Fitting a minibinder to a strand of a DUF3892 protein

How does a binder grip a surface where small hydrophobic side chains and exposed backbone sit beside charges of both signs? It has to cover the nonpolar patches while finding partners for the polar groups it buries. A site on a bacterial DUF3892 domain-containing protein poses this problem for a 94-residue minibinder. Every structure and binding effect described here is a computational prediction, not a measurement.

The target sequence is: MSEHQVLCINKSNRQSAHERITHIGGKNPDGASWKLTQQDAISGIESGKWKFYVNAGGHSVWVIVAVSASGNKYLKTQNDGEQPNNLLSLPECA

The starting binder is: DIEYEFPEDDNTLRLDFRGNTITVFYRDNNRRASFIITRDGEDFSVQPRRGVTSDVARAFALFLLRNFGGRRLSERDLRRLHRFFSREYRRALQ

Predicted structure:
């Protein structure tokens, strides 16, 4: 299992939580960029292959798989309370 | 905080409701499973703790929240929940 920092996302024009994010991305230690579809990132998390985090305000926050009321999976940051989804604050991936 | 428990022979299902979380414990003879369901508005996430896959935990969470969310659980409700979890849990062991 490897841990990766998410530095960027790609967004859709859709408002639903499960469709809002289309990709997550970041950089490897050697400087190479990576980008994954939300579905592939979810699969990696659920299989134990990957763990993702976001740096927010000097702290690391884990990315988790949430389930919408309609039963659709999506990525969000793990909140301790009513904190916003830190993924949505990230810049767009190139 | 509300606790429910359904003992049946060597099978026990326990649900501990605390704020936005539901902690699920299950015992089937020598096997034990536990996981946490965290509610976020109409959405949820699951955190497997012991002896259970994310898929089984999510299936149970979805069943619980769709059919019984927002109301107290009767003995009949607990029997339905126990039966559902037992079926999904055993299927996943194959």
């Amino acid at each position: 299992m490897s841990e990766h920092q998410v530095l960027c996302i790609n967004k859709s024009n859709r408002q639903s939580a499960h469709e809002r994010i289309t990709h997550i991305g970041g950089k490897n230690p050697d400087g190479a960029s990576w980008k994954l579809t939300q579905q592939d990132a979810i699969s990696g998390i659920e299989s134990g292959k990957w763990k993702f985090y976001v740096n927010a305000g000097g702290h690391s926050v884990w990315v988790i798989v949430a389930v919408s009321a309609s039963g659709n999976k999506y990525l969000k940051t793990q909140n301790d309370g009513e904190q916003p989804n830190n993924l949505l604050s990230l810049p767009e991936c190139a | 905080d509300i606790e429910y428990e359904f003992p049946e022979d060597d099978n026990t299902l326990r649900l501990d409701f605390r704020g936005n979380t539901i902690t699920v414990f299950y015992r089937d003879n020598n096997r034990r499973a536990s996981f946490i369901i965290t509610r976020d508005g109409e959405d949820f996430s699951v955190q497997p703790r012991r002896g259970v896959t994310s898929d089984v935990a999510r299936a149970f969470a979805l069943f619980l929240l769709r059919n019984f969310g927002g109301r107290r659980l009767s003995e009949r409700d607990l029997r339905r929940l126990h039966r559902f979890f037992s079926r999904e849990y055993r299927r996943a062991l194959q």

At the outset, the binder's fifth strand lies along the target strand carrying V67, and its first helix sits near target E46, S70 and K73. Each variant is made from the best design so far and compared with it, and its mutations are kept only if it does better.

Binder D43 rests against target V67, S68 and Y74, and hydrogen bonds to Y74 and the backbone of A69. Binder D55 sits near the like charge of target E46. Is this binder improved by D43T with D55S? It appears not; predicted binding worsens. The variant has no reliable placement on the target. Serine should ease the repulsion, so the shorter, uncharged threonine is the likelier culprit, though the two effects cannot be separated.

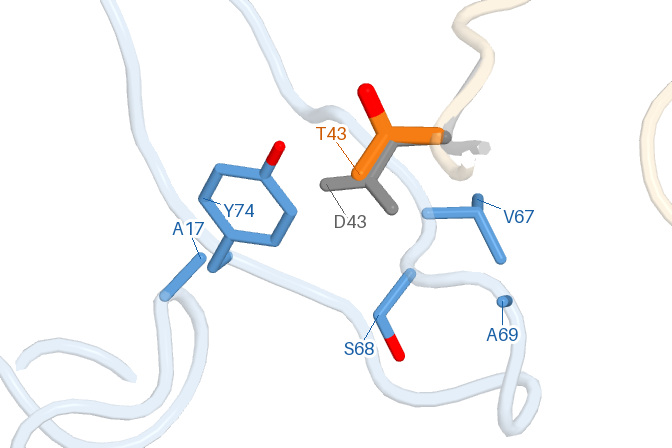
D43T overlaid on the earlier pose, with the old side chain gray, the new one orange, and target residues including V67, A69 and Y74 blue. In every panel, a dashed line is a polar contact in that particular model; the discussion ignores those that don't recur across predictions.

Binder S45 touches target A66, while binder D9 has no lasting contact. Binder R58 forms a salt bridge with target E46 and lies against V67 and the similarly charged K73. Are D9G, S45T and R58Y together expected to increase affinity? No; a decrease is expected. The new contacts are uncertain. A rigid tyrosine ring may fit poorly where arginine can bend, but either companion could also be responsible.

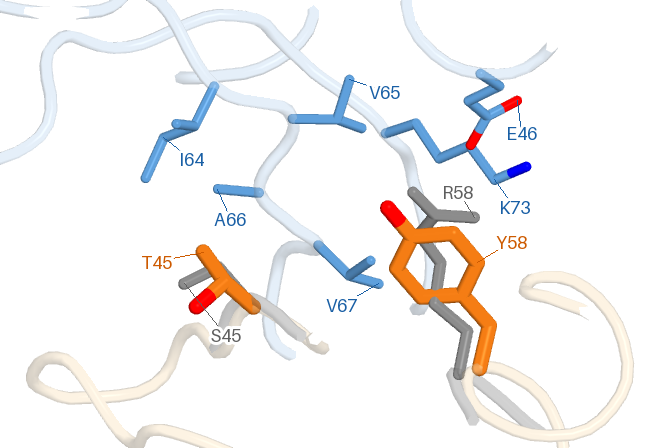
R58Y and S45T beside target E46, A66, V67 and K73.

Binder D40 pairs its charge with target K76, and binder D43 bonds to target A69 and Y74. Binder F44 meets target V67 through both packing and a backbone hydrogen bond. Is the effect of D40H, D43L and F44Y on affinity positive, negative, or null? Negative, by prediction. No dependable complex emerges. Removing both carboxylates plausibly costs a salt bridge and hydrogen bonds that a leucine side chain cannot replace.

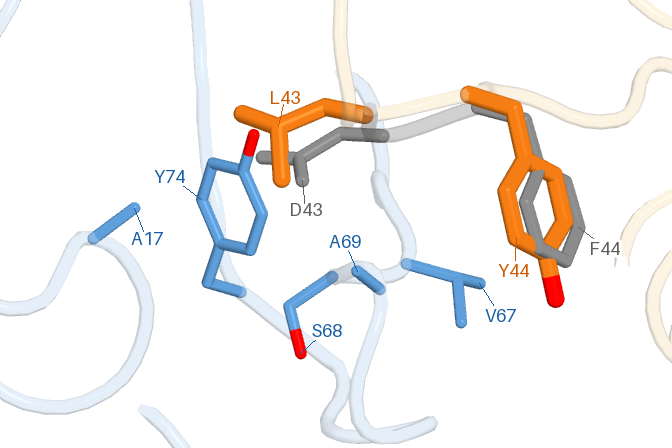
D43L and F44Y on the earlier pose, with target V67, S68, A69 and Y74.

Binder D43 and F44 are strand neighbors that both touch target V67. Does D43H with F44V tend to improve or spoil binding? It tends to spoil it in the model, leaving the binder's position unresolved. Valine suits a strand and retains the backbone groups, but it is smaller than phenylalanine, and histidine may be unable to reproduce aspartate's hydrogen bond geometry.

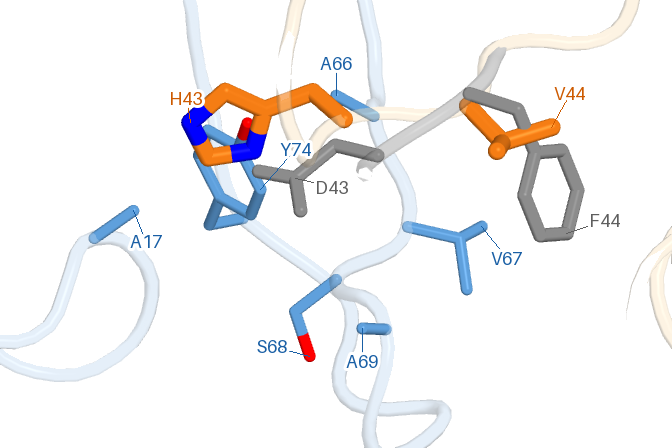
D43H and F44V on the earlier pose, near target A66 to A69 and Y74.

Binder E42, in a loop, only grazes target S68 and A69, while binder S45 sits against target A66. Is the design improved by E42I with S45N? It appears not; computed binding weakens. There are no trustworthy new contacts to explain why. One possibility is that asparagine needs more room between the paired strands than serine does.

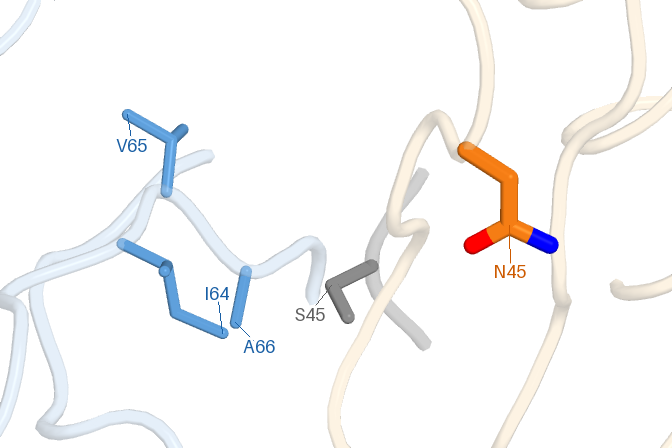
S45N on the earlier pose, opposite target I64, V65 and A66.

Binder R66 hydrogen bonds from the first helix to the backbone of target S70, and binder S45 contacts target A66. Is S45D with R66K expected to raise affinity? No; it is expected to fall, and the bound arrangement is unclear. Lysine keeps the charge but lacks arginine's broad array of hydrogen bond donors, while aspartate may be costly to bury against an alanine.

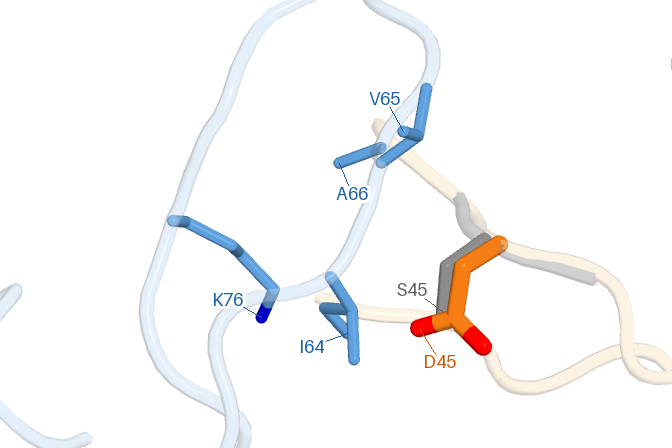
S45D with target I64, V65, A66 and K76.

Binder E42 brushes target S68 and A69, next to the hydrogen bonds made by binder D43. Is the effect of E42Y with D43I positive, negative, or null? The predicted effect is negative. The variant finds no convincing fit. Isoleucine favors strands, but its side chain offers nothing polar to target Y74 or the A69 backbone, which may matter more.

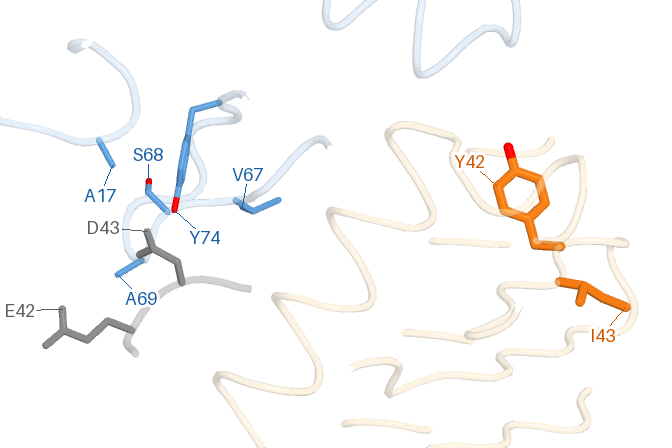
D43I and E42Y on the earlier pose, by target V67, S68, A69 and Y74.

Binder F44 and R58 approach target V67 from the strand and the helix, respectively. Does F44H with R58F tend to help or harm binding? It tends to harm it, as modelled. With the geometry in doubt, the reason is a guess: a more polar ring at 44 and a stiff, bulky one at 58 may disturb the packing around that valine.

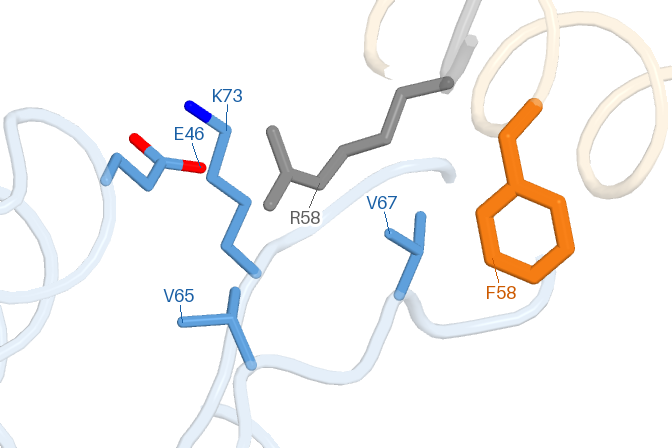
R58F on the earlier pose, among target E46, V65, V67 and K73.

Binder F44 covers target V67, and binder R66 reaches the backbone of target S70. Do F44A and R66K make a better binder? It appears not; predicted binding declines, and no clear docking is obtained. Alanine can still make a backbone hydrogen bond, so any harm at 44 probably comes from losing the ring. The lysine may contribute too.

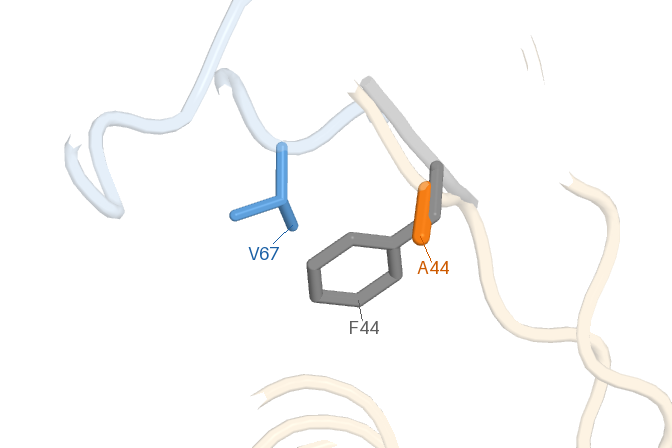
F44A on the earlier pose, next to target V67.

Binder L62, in the first helix, has no consistent target contact, whereas binder F44 presses on target V67. Is F44Y with L62V expected to increase affinity? No; a decrease is expected. Where this variant sits is uncertain. Both mutations look mild, but the added hydroxyl may lack a partner, and valine is shorter than leucine and less comfortable in a helix.

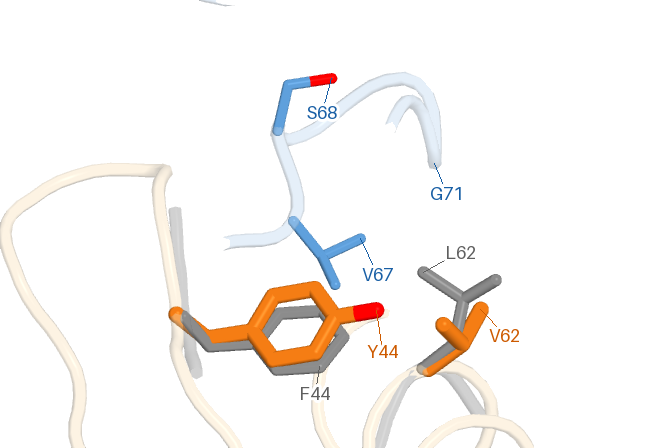
F44Y and L62V on the earlier pose, with target V67, S68 and G71.

Binder R58 is attracted by target E46 and repelled by target K73, and it shares target V67 with binder F44. Is the effect of F44Y with R58D positive, negative, or null? Negative, according to the computation, which yields no firm contacts. Reversing the charge may simply trade one repulsion for another. F44Y has also appeared in other losing variants, though never alone.

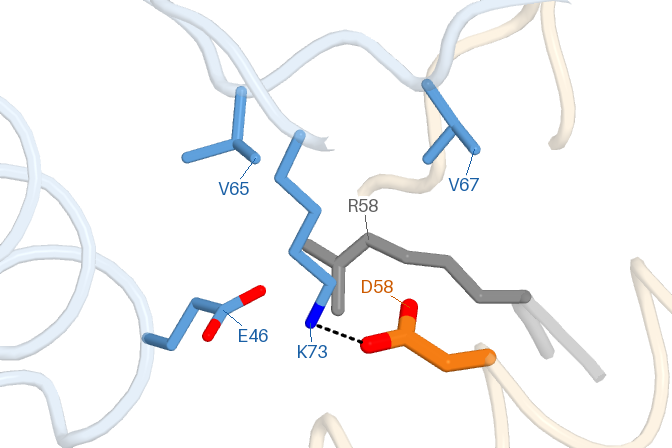
R58D with target E46, V65, V67 and K73.

Binder R58 lies across target E46, V67 and K73, and binder R66 bonds to target S70. Does R58N with R66W tend to improve or spoil binding? It tends to spoil predicted binding, and the complex is poorly defined. Tryptophan may be unable to reach the target loop as arginine does, and asparagine offers little nonpolar surface to V67.

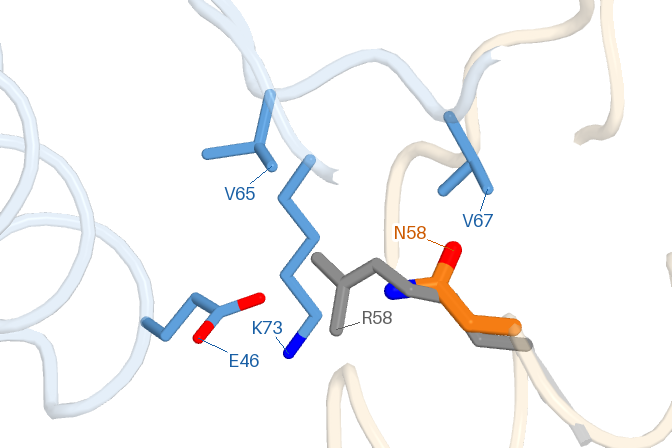
R58N facing target E46, V65, V67 and K73.

Binder E42 skims target S68 and A69, and binder S45 lies against target A66. Is the binder improved by E42Y with S45P? It appears not; modelled binding worsens, with no settled position on the target. Proline lacks a backbone amide hydrogen and restricts the chain's shape, so it may distort the strand right beside binder F44.

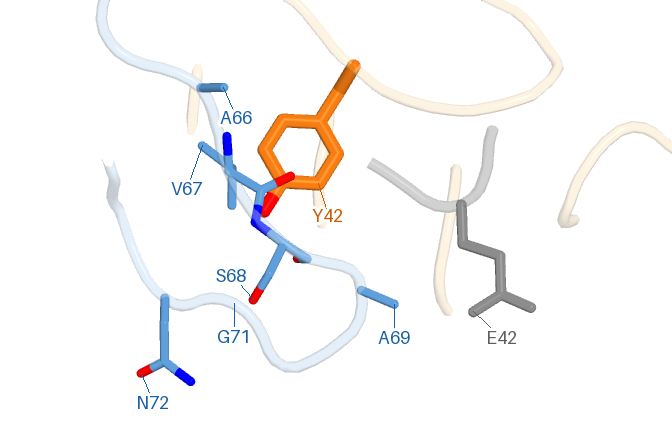
E42Y on the earlier pose, near target S68, A69, G71 and N72.

Binder E42, D43 and R66 all meet the target stretch from S68 to S70, the first only lightly. Are E42M, D43I and R66W expected to strengthen binding? No; weaker binding is expected, and the starting design remains the best so far. The new contacts cannot be assigned with confidence, but giving up hydrogen bonds to this stretch for hydrophobic bulk is a plausible cause.

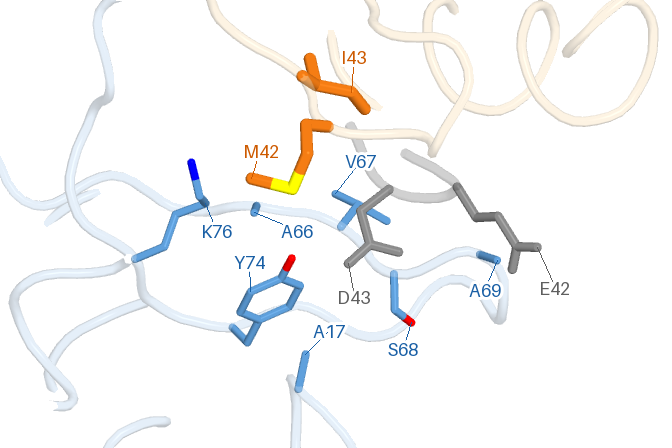
D43I and E42M on the earlier pose, with target A66 to A69, Y74 and K76.

Binder Q47 has no regular target partner, while binder R58 bridges to target E46 and leans on V67 and K73. Is the effect of Q47M with R58T positive, negative, or null? Positive, and the predicted gain is large. T58 packs against target V67, losing both the salt bridge and the repulsion from K73, while M47 makes no persistent contact. Threonine may suit this spot because it is compact, neutral and carries a methyl group, a combination that tyrosine, phenylalanine, aspartate and asparagine lack. Neither mutation is tested alone, and both pass into the new best design so far.

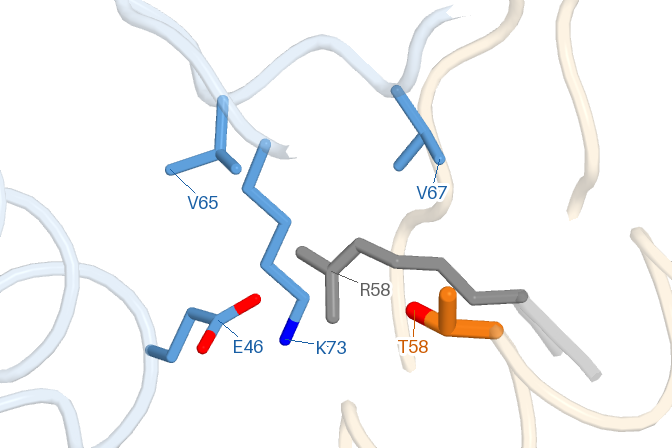
R58T beside target E46, V65, V67 and K73.

In that design, binder S54 touches target E46 from the first helix, and binder D28, in the third strand, has no stable target contact. Does D28R with S54A tend to improve or spoil binding? It tends to improve predicted binding, so both mutations are kept. A54 still touches E46 and R28 gains no partner, so the contacts do not explain the result. Alanine may steady the helix, or the charge reversal may act indirectly.

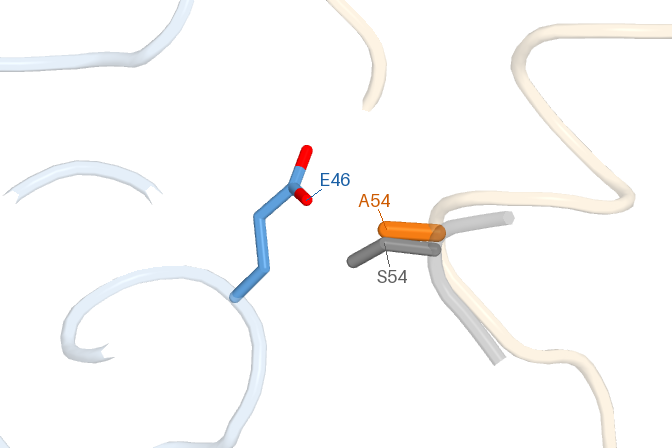
S54A next to target E46.

Binder V46 makes only glancing contact with target V65. Binder P48, in a loop, and H82, in the second helix, make none that lasts. Is the design improved by V46I, P48S and H82Y? It appears so; computed binding strengthens, and all three are kept. I46 still only grazes V65, and S48 and Y82 do not engage the target. Nearby, however, binder M47 now packs against target I64, and binder R49 hydrogen bonds to the backbone of target E46. Removing the proline between them may let these neighbors settle onto the target, though no mutation can be credited separately.

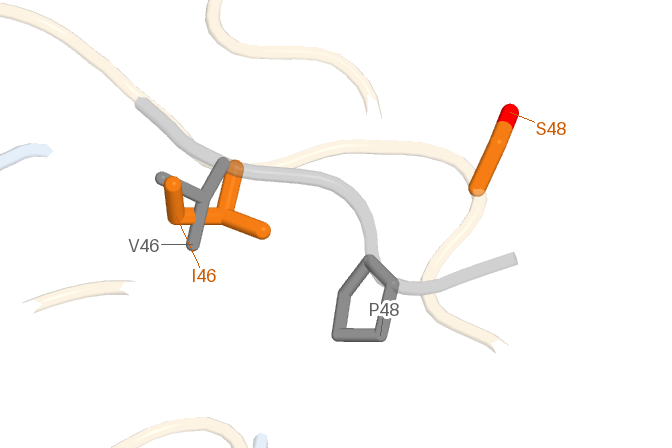
V46I and P48S, with no target residue close enough to be drawn.

This last variant is the best overall and is predicted to bind far better than the start. It carries D28R, V46I, Q47M, P48S, S54A, R58T and H82Y.

Its sequence is: DIEYEFPEDDNTLRLDFRGNTITVFYRRNNRRASFIITRDGEDFSIMSRRGVTADVATAFALFLLRNFGGRRLSERDLRRLYRFFSREYRRALQ

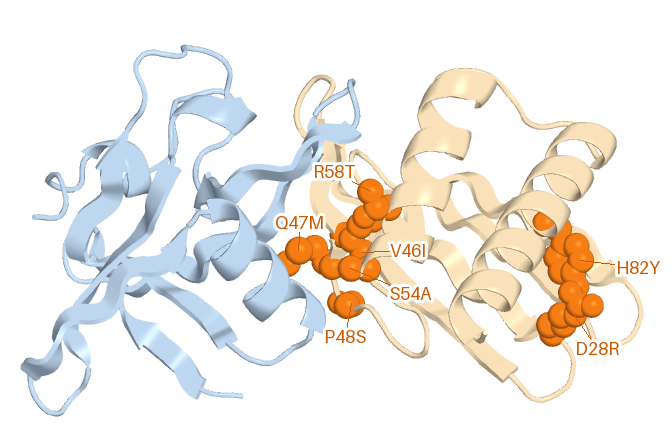
The final complex, with the target pale blue, the binder pale orange and the mutated side chains as orange spheres.

What, then, does this target want? The predictions favor a binder strand that pairs with target V67, with phenylalanine at binder position 44 for packing and aspartate at 43 for hydrogen bonds to target A69 and Y74. On either side, binder D40 pairs with target K76, a flexible nonpolar M47 covers target I64, and binder R49 reaches the backbone of target E46.

Along the helix, they favor small neutral side chains at 54 and 58: alanine against target E46, and threonine against target V67 and K73. In the final model, binder D55 forms a salt bridge with K73 despite remaining near E46, binder L62 rests on target G71, and binder R66 bonds to the backbone of target A69 and S70.

The predictions disfavor variants that replace binder D43, F44 or R66, enlarge S45, or put a ring, aspartate or asparagine at 58, although each warning comes from combined mutations. Overall, they favor keeping the polar partners of the target's backbone and covering its small hydrophobic residues closely, even where that means giving up a salt bridge.